The starting design was a 65-residue minibinder against RNA polymerase subunit sigma-70 from Alphaproteobacteria. All structures and binding effects here were computed, not measured.

Target sequence: MALGYSNTERVYDELLLRRVQAGDRRAGERLAARWYPRLMRTAYRLLRDEEQARVVVQESWTGICAGWRKLRDPSRFPAWAYTILHRKCADQIRTSQRLRGLTSSGAEMTEASIGPRGEDKVSIDQAFDQLSEAQRSVATLYFGAGLTVKEIAQVTGIPVGTAKSRLFHARRHLMAALGDGPNDEGE

Starting binder: QAEELDLSGYSEKSQAKIKAYAEQFDADMEAMRKGEPSPTLGKEAVNARVRRRIRGEDSDDDELD

The two are predicted to dock like this:
């Protein structure tokens, strides 16, 4: 298991949810122990505000628990849970942007010249901060959460081709920001 | 295993993988509860896995039947 969300982990979570649906409280506690940190990492990377991430995750987890007994196909739990989280994060981003007055400040924060001028490598969180919001969303779900492109398209409501394109560009930006060489030989 | 999971639909090999993961997760949670480093759940370990995935260095051959 080398990726963030493997097939073994997916099956384990599916089996746990089936036990929850059968009334097993301990399975629910184990799903919470597994999923709360995953949701927190995702929310923090999208929002970059720990208090906002805590609120969004609490609200998302409440919605997840309220609905998971009705989820007809437990194997869809990951995409379903992230759809709930993503919607809440998007709502919070819109609220934060409205309060900030939105004009261009993100462009200055991108440090399009790769932030530290190659003297110091940025952290992985700082590298994600340099992405556009659209790119950060798909990159977070793919590289951080381990979702497939098809699941990302479902979670975010974008076409699969758009998700692929955003991931391609996000990966190039992330590799450059981290000081890692791209897989692309065109450089 | 405390969860009473229904593994009957999986081969013995796949059942062993699922059980091994469950045991590893429990061990990591216990280490974190005691304040010890977690090799798979800590921030550094998670970030290392994310970086490897960005580089394309991870294998995806974790298959179950």
């Amino acid at each position: 298991m080398a990726l963030g969300y493997s097939n073994t982990e997916r099956v384990y979570d599916e089996l746990l949810l089936r036990r929850v649906q059968a009334g097993d409280r301990r399975a629910g506690e184990r799903l919470a122990a597994r999923w709360y940190p995953r949701l927190m990492r995702t929310a923090y990377r999208l929002l970059r505000d720990e208090e906002q991430a805590r609120v969004v995750v609490q609200e998302s987890w409440t919605g997840i628990c309220a609905g998971w007994r009705k989820l007809r196909d437990p194997s869809r739990f990951p995409a379903w849970a992230y759809t709930i989280l993503h919607r809440k994060c998007a709502d919070q981003i819109r609220t934060s942007q409205r309060l900030r007055g939105l004009t261009s400040s993100g462009a200055e924060m991108t440090e399009a010249s790769i932030g530290p001028r190659g003297e110091d490598k940025v952290s992985i969180d700082q590298a994600f901060d340099q992405l556009s919001e659209a790119q950060r969303s798909v990159a977070t779900l793919y590289f951080g959460a381990g979702l497939t492109v098809k699941e990302i398209a479902q979670v975010t409501g974008i076409p699969v081709g758009t998700a692929k394109s955003r991931l391609f560009h996000a990966r190039r930006h992330l590799m450059a920001a981290l000081g890692d060489g791209p897989n692309d030989e065109g450089e | 295993q405390a969860e009473e999971l229904d593994l009957s639909g999986y081969s013995e090999k796949s059942q062993a993988k699922i059980k091994a993961y469950a045991e590893q997760f429990d061990a990591d949670m216990e280490a974190m509860r005691k304040g010890e480093p977690s090799p798979t759940l800590g921030k550094e370990a998670v970030n290392a896995r994310v970086r490897r995935r960005i580089r394309g260095e991870d294998s995806d051959d974790d298959e179950l039947d």

The binder's first helix laid Ile18, Tyr21 and Phe25 across target Val11, Tyr12, Leu15 and Arg34. Its second helix set Val50 and Ile54 on a hydrophobic patch formed by target Ile124, Phe128, Phe143 and Leu174. This design was the first lead.

## Design 1: R51L

With R51L, the binder was predicted to bind about as well as the start, which remained the lead. Arg51, on the second helix, had rested against target Leu178. Leucine only grazed that residue and its neighbours, so the added hydrophobicity apparently found little use.

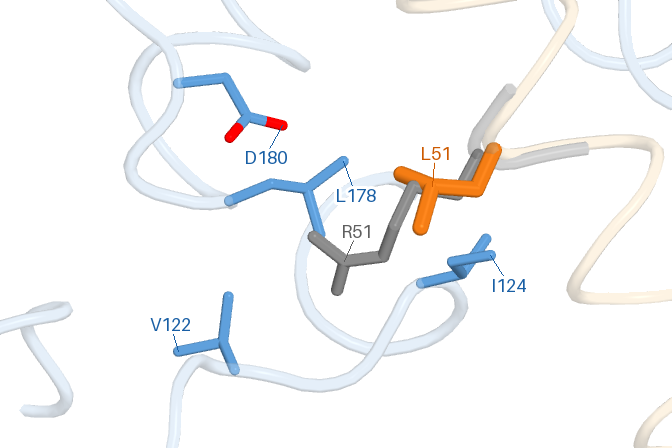
R51L beside target Ile124, Leu178 and Asp180, with the old side chain gray, the new one orange and target residues blue. Only one of the repeated predictions is pictured each time, with dashes for its possible hydrogen bonds; the discussion ignores those that don't recur across predictions.

## Design 2: A2H

The A2H variant looked like neither a better nor a worse binder in the model, and was not kept. Neither side chain made a lasting target contact from this spot in the N-terminal loop.

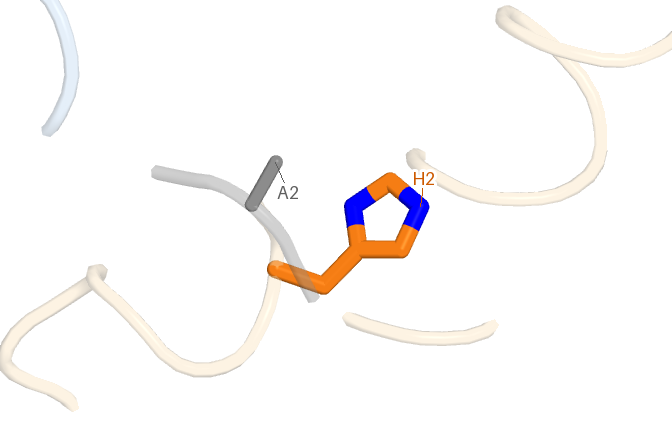
A2H, with the old binder laid onto the new pose and no target residue close enough to draw.

## Design 3: Y21E

Y21E seemed to enhance predicted affinity, and this design became the current lead. On the first helix, tyrosine had hydrogen-bonded to target Glu9 and Arg34. Glutamate gave up contact with target Met1 and Thr8 but formed a salt bridge to Arg34. That charge pairing may have outweighed the cost of sitting near the target's negative Glu9.

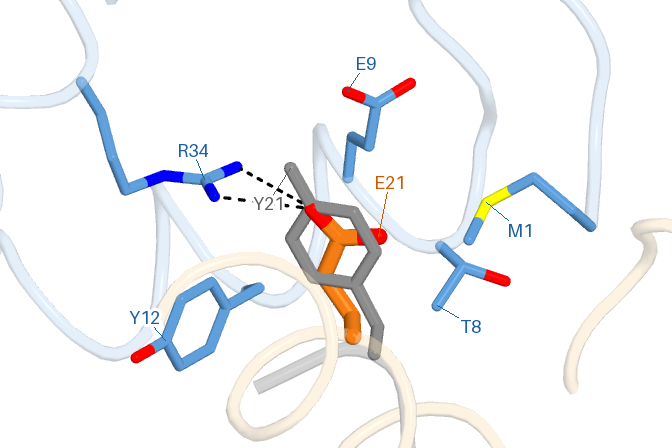
Y21E among target Met1, Thr8, Glu9, Tyr12 and Arg34.

## Design 4: E4N+A22G+N47D

Computed binding after E4N+A22G+N47D was stronger, and all three edits joined Y21E in the current lead. Loop residue Glu4 had paired with target Arg26 but lay near the like-charged Asp24; neutral Asn4 instead made a backbone hydrogen bond to target Arg19. Binder Gly22 lost alanine's contact with target Tyr12, which binder Glu3 now engaged. On the second helix, Asp47 added a salt bridge to target Arg45. Better charge matching is a plausible explanation, though no edit was tested alone.

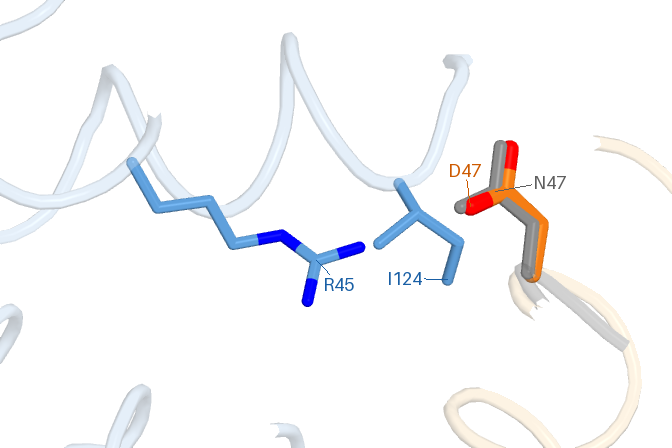
N47D beside target Arg45 and Ile124.

## Design 5: E21K+G22D+F25L

The E21K+G22D+F25L variant's modelled binding paralleled that of the current lead, which was retained. Along the first helix, Lys21 lost the salt bridge to target Arg34, and Leu25 touched target Tyr12 in place of Ala33. New salt bridges joined binder Asp22 to target Arg30 and binder Arg49 to target Glu9, perhaps balancing the losses.

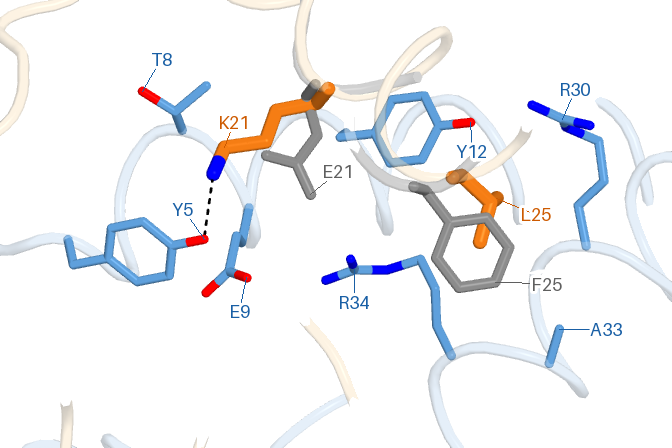
E21K and F25L near target Glu9, Tyr12, Arg30, Ala33 and Arg34.

## Design 6: N4E+K17R+D26E

With N4E+K17R+D26E, the binder was expected to bind worse, and the edits were dropped. Binder Glu4 again lay near target Asp24 and lost the bond to Arg19, while binder Glu3 let go of target Tyr12 and Arg30. On the first helix, Arg17 still only brushed target Thr8, and Glu26 preserved the salt bridge to target Arg30. The loop therefore seemed the likeliest source of the loss.

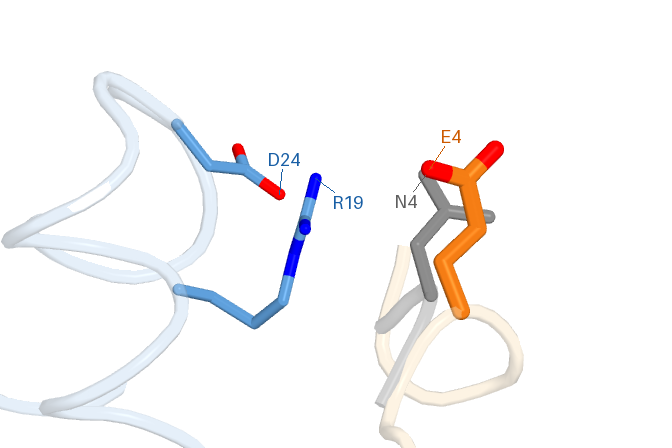
N4E near target Arg19 and Asp24.

## Design 7: R53Q

The R53Q variant looked level with the current lead in the prediction and was not adopted. On the second helix, glutamine stayed against target Phe143 but lost arginine's packing and hydrogen bond with target Tyr142. Those contacts apparently contributed little.

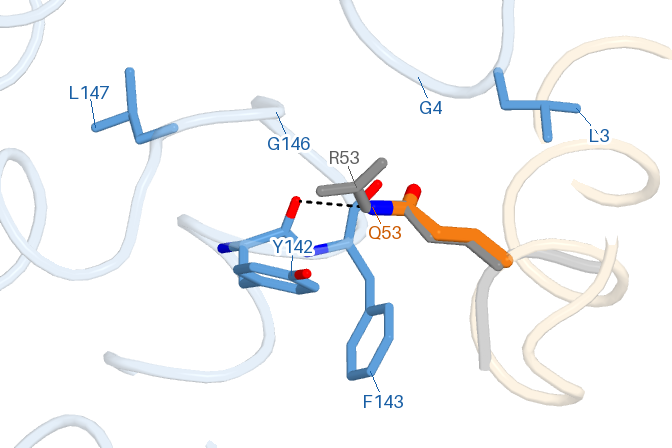
R53Q beside target Tyr142 and Phe143.

## Design 8: L41Y+R53W+I54L

L41Y+R53W+I54L seemed to diminish computed affinity and was set aside. In the binder's connecting loop, Tyr41 hydrogen-bonded to target Glu9. On the second helix, Trp53 spread onto target Leu3 and Arg171, while Leu54 left target Phe143 and reached Met175. Binder Arg55 also lost its bonds to target Arg171 and Asp180. Reshaping this helix end may have cost more than the new contacts returned.

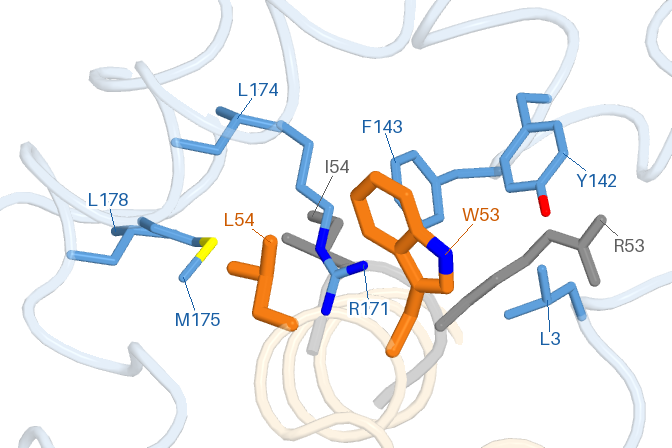
I54L and R53W near target Tyr142, Phe143, Arg171, Leu174 and Met175.

## Design 9: Y10L+F25E+R52Y

Predicted binding after Y10L+F25E+R52Y was far weaker, so the current lead stood. Loop residue Leu10 lost tyrosine's contact with target Val11, and second-helix Tyr52 hardly reached target Leu3. Binder Glu25 formed a salt bridge to target Arg30 but no longer covered Ala33. The new charge pair seemingly could not replace the lost packing, although the whole binder also shifted, obscuring each edit's share.

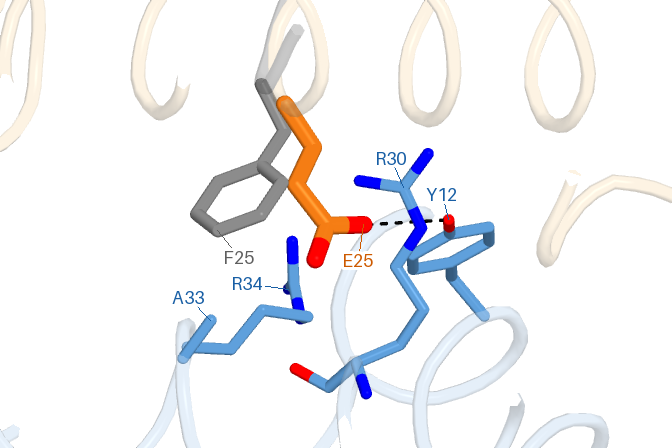
F25E among target Tyr12, Arg30, Ala33 and Arg34.

## Design 10: L5I

The L5I variant's computed binding matched the current lead's, and leucine was kept. Both isomers reached from the N-terminal loop to target Tyr12, Leu15 and Leu16, suggesting that this hydrophobic surface accepted either branching pattern.

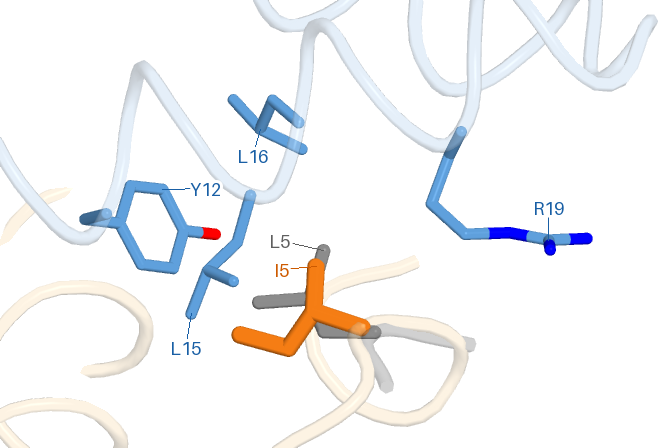
L5I against target Tyr12, Leu15 and Leu16.

## Design 11: V46I

With V46I, the binder was predicted to bind about equally well, leaving the lead unchanged. Valine and isoleucine both leaned from the second helix onto target Arg41, and the extra carbon found no new partner.

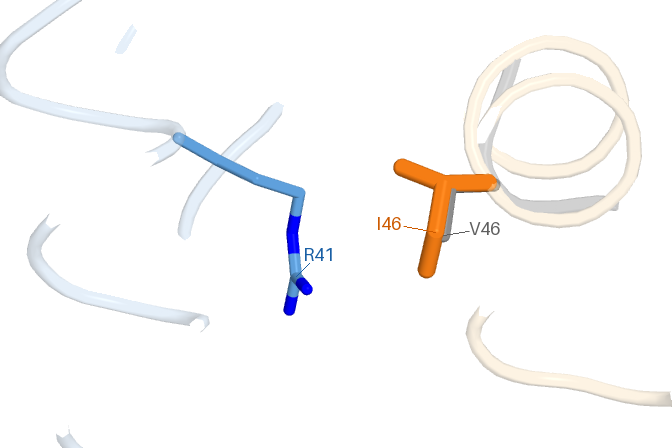
V46I beside target Arg41.

## Design 12: I54F

The I54F variant looked like a worse binder in the model and was discarded. The ring kept isoleucine's contacts with target Phe143 and Leu174 and added Met175 and Leu178. However, binder Arg51 lost its salt bridge to target Asp180, and binder Arg55 its backbone hydrogen bond to target Arg171. The different shape probably disturbed these neighbours.

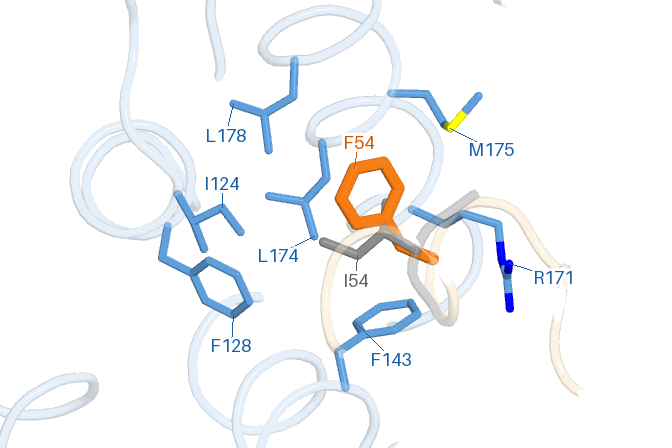
I54F among target Phe143, Arg171, Leu174, Met175 and Leu178.

## Design 13: Y10R+V46S+R55L

Y10R+V46S+R55L seemed to lower predicted affinity and was not carried forward. Binder Arg10 only skimmed target Val11, a poor partner for a charged group, while binder Ser46 gained a hydrogen bond to target Arg41. At the second helix's end, Leu55 touched target Met175, and both salt bridges to target Asp180 disappeared. The lost packing, the lost charge pairs or both could have been responsible.

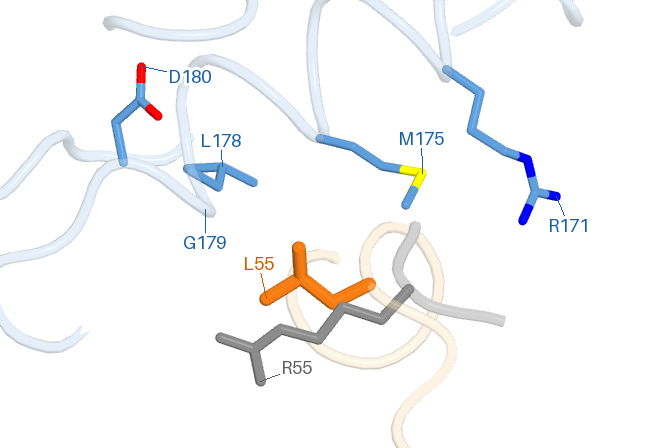
R55L near target Arg171, Met175 and Asp180.

## Design 14: E21M+V50Y+G56W

Modelled binding after E21M+V50Y+G56W was much weaker, and the edits were rejected. Binder Met21 could not pair with target Arg34, and loop residue Trp56 found no stable contact. Binder Tyr50 stayed on the hydrophobic patch and hydrogen-bonded to target Arg45, which lost its salt bridge to binder Asp47. Tyrosine may have been too large for valine's site, but its effect was not isolated.

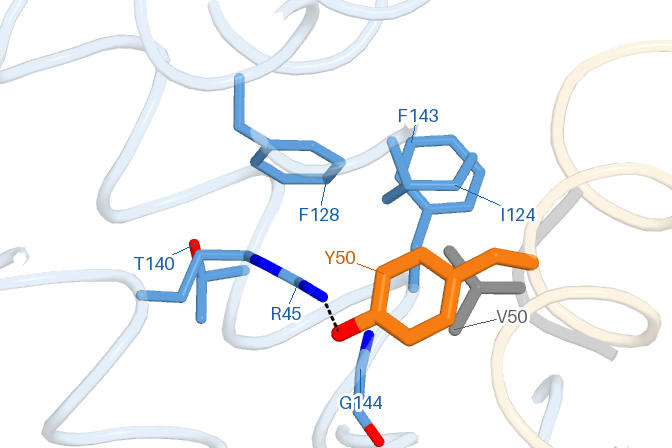
V50Y among target Arg45, Ile124, Phe128 and Phe143.

## Design 15: E3S+L5F+D62E

The E3S+L5F+D62E variant's predicted binding paralleled that of the current lead, which stayed in place. Binder Ser3 lost glutamate's bonds to target Tyr12 and Arg30, while Phe5 kept leucine's partners and added target Arg19, possibly compensating. In the binder's tail, Glu62 scarcely met target Asn7, like the aspartate before it.

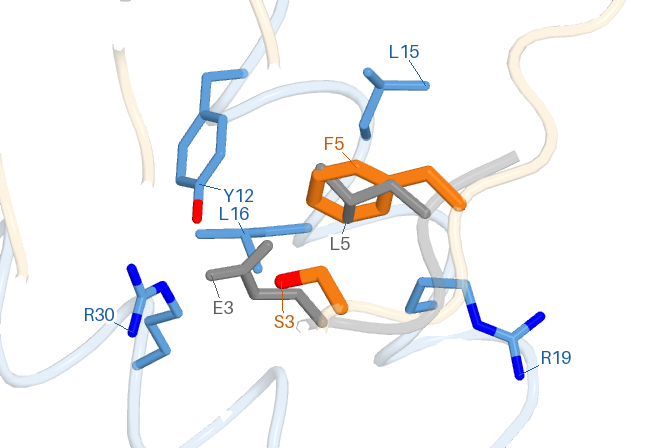
L5F and E3S near target Tyr12, Leu15, Leu16, Arg19 and Arg30.

## The resulting binder

Design 4, carrying E4N+Y21E+A22G+N47D, was the best overall. It was predicted to bind far better than the start, with a confidently modelled interface.

Final binder: QAENLDLSGYSEKSQAKIKAEGEQFDADMEAMRKGEPSPTLGKEAVDARVRRRIRGEDSDDDELD

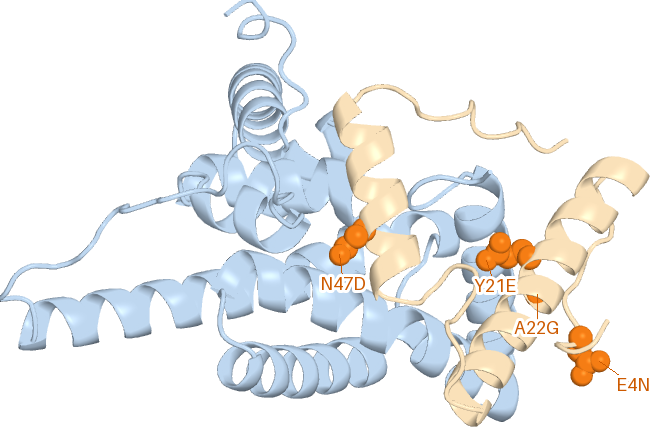
The final complex, with the target pale blue, the binder pale orange and side chains that differ from the start as orange spheres.

The predictions favored compact, branched hydrophobic residues at binder positions 50 and 54, against the patch around target Phe143. They also favored keeping aromatics at binder positions 10 and 25, although these, like position 50, were only changed in combinations. Binder position 5 tolerated several hydrophobic shapes.

Around this packing, the favored binder matched the target's charges: Glu21, Asp26 and Asp47 faced target Arg34, Arg30 and Arg45, and binder Arg55 faced target Asp180. The clearest edit to avoid was phenylalanine at binder position 54. Combined edits also argued against leucine there, tyrosine at 50 and an acid at 4, beside target Asp24.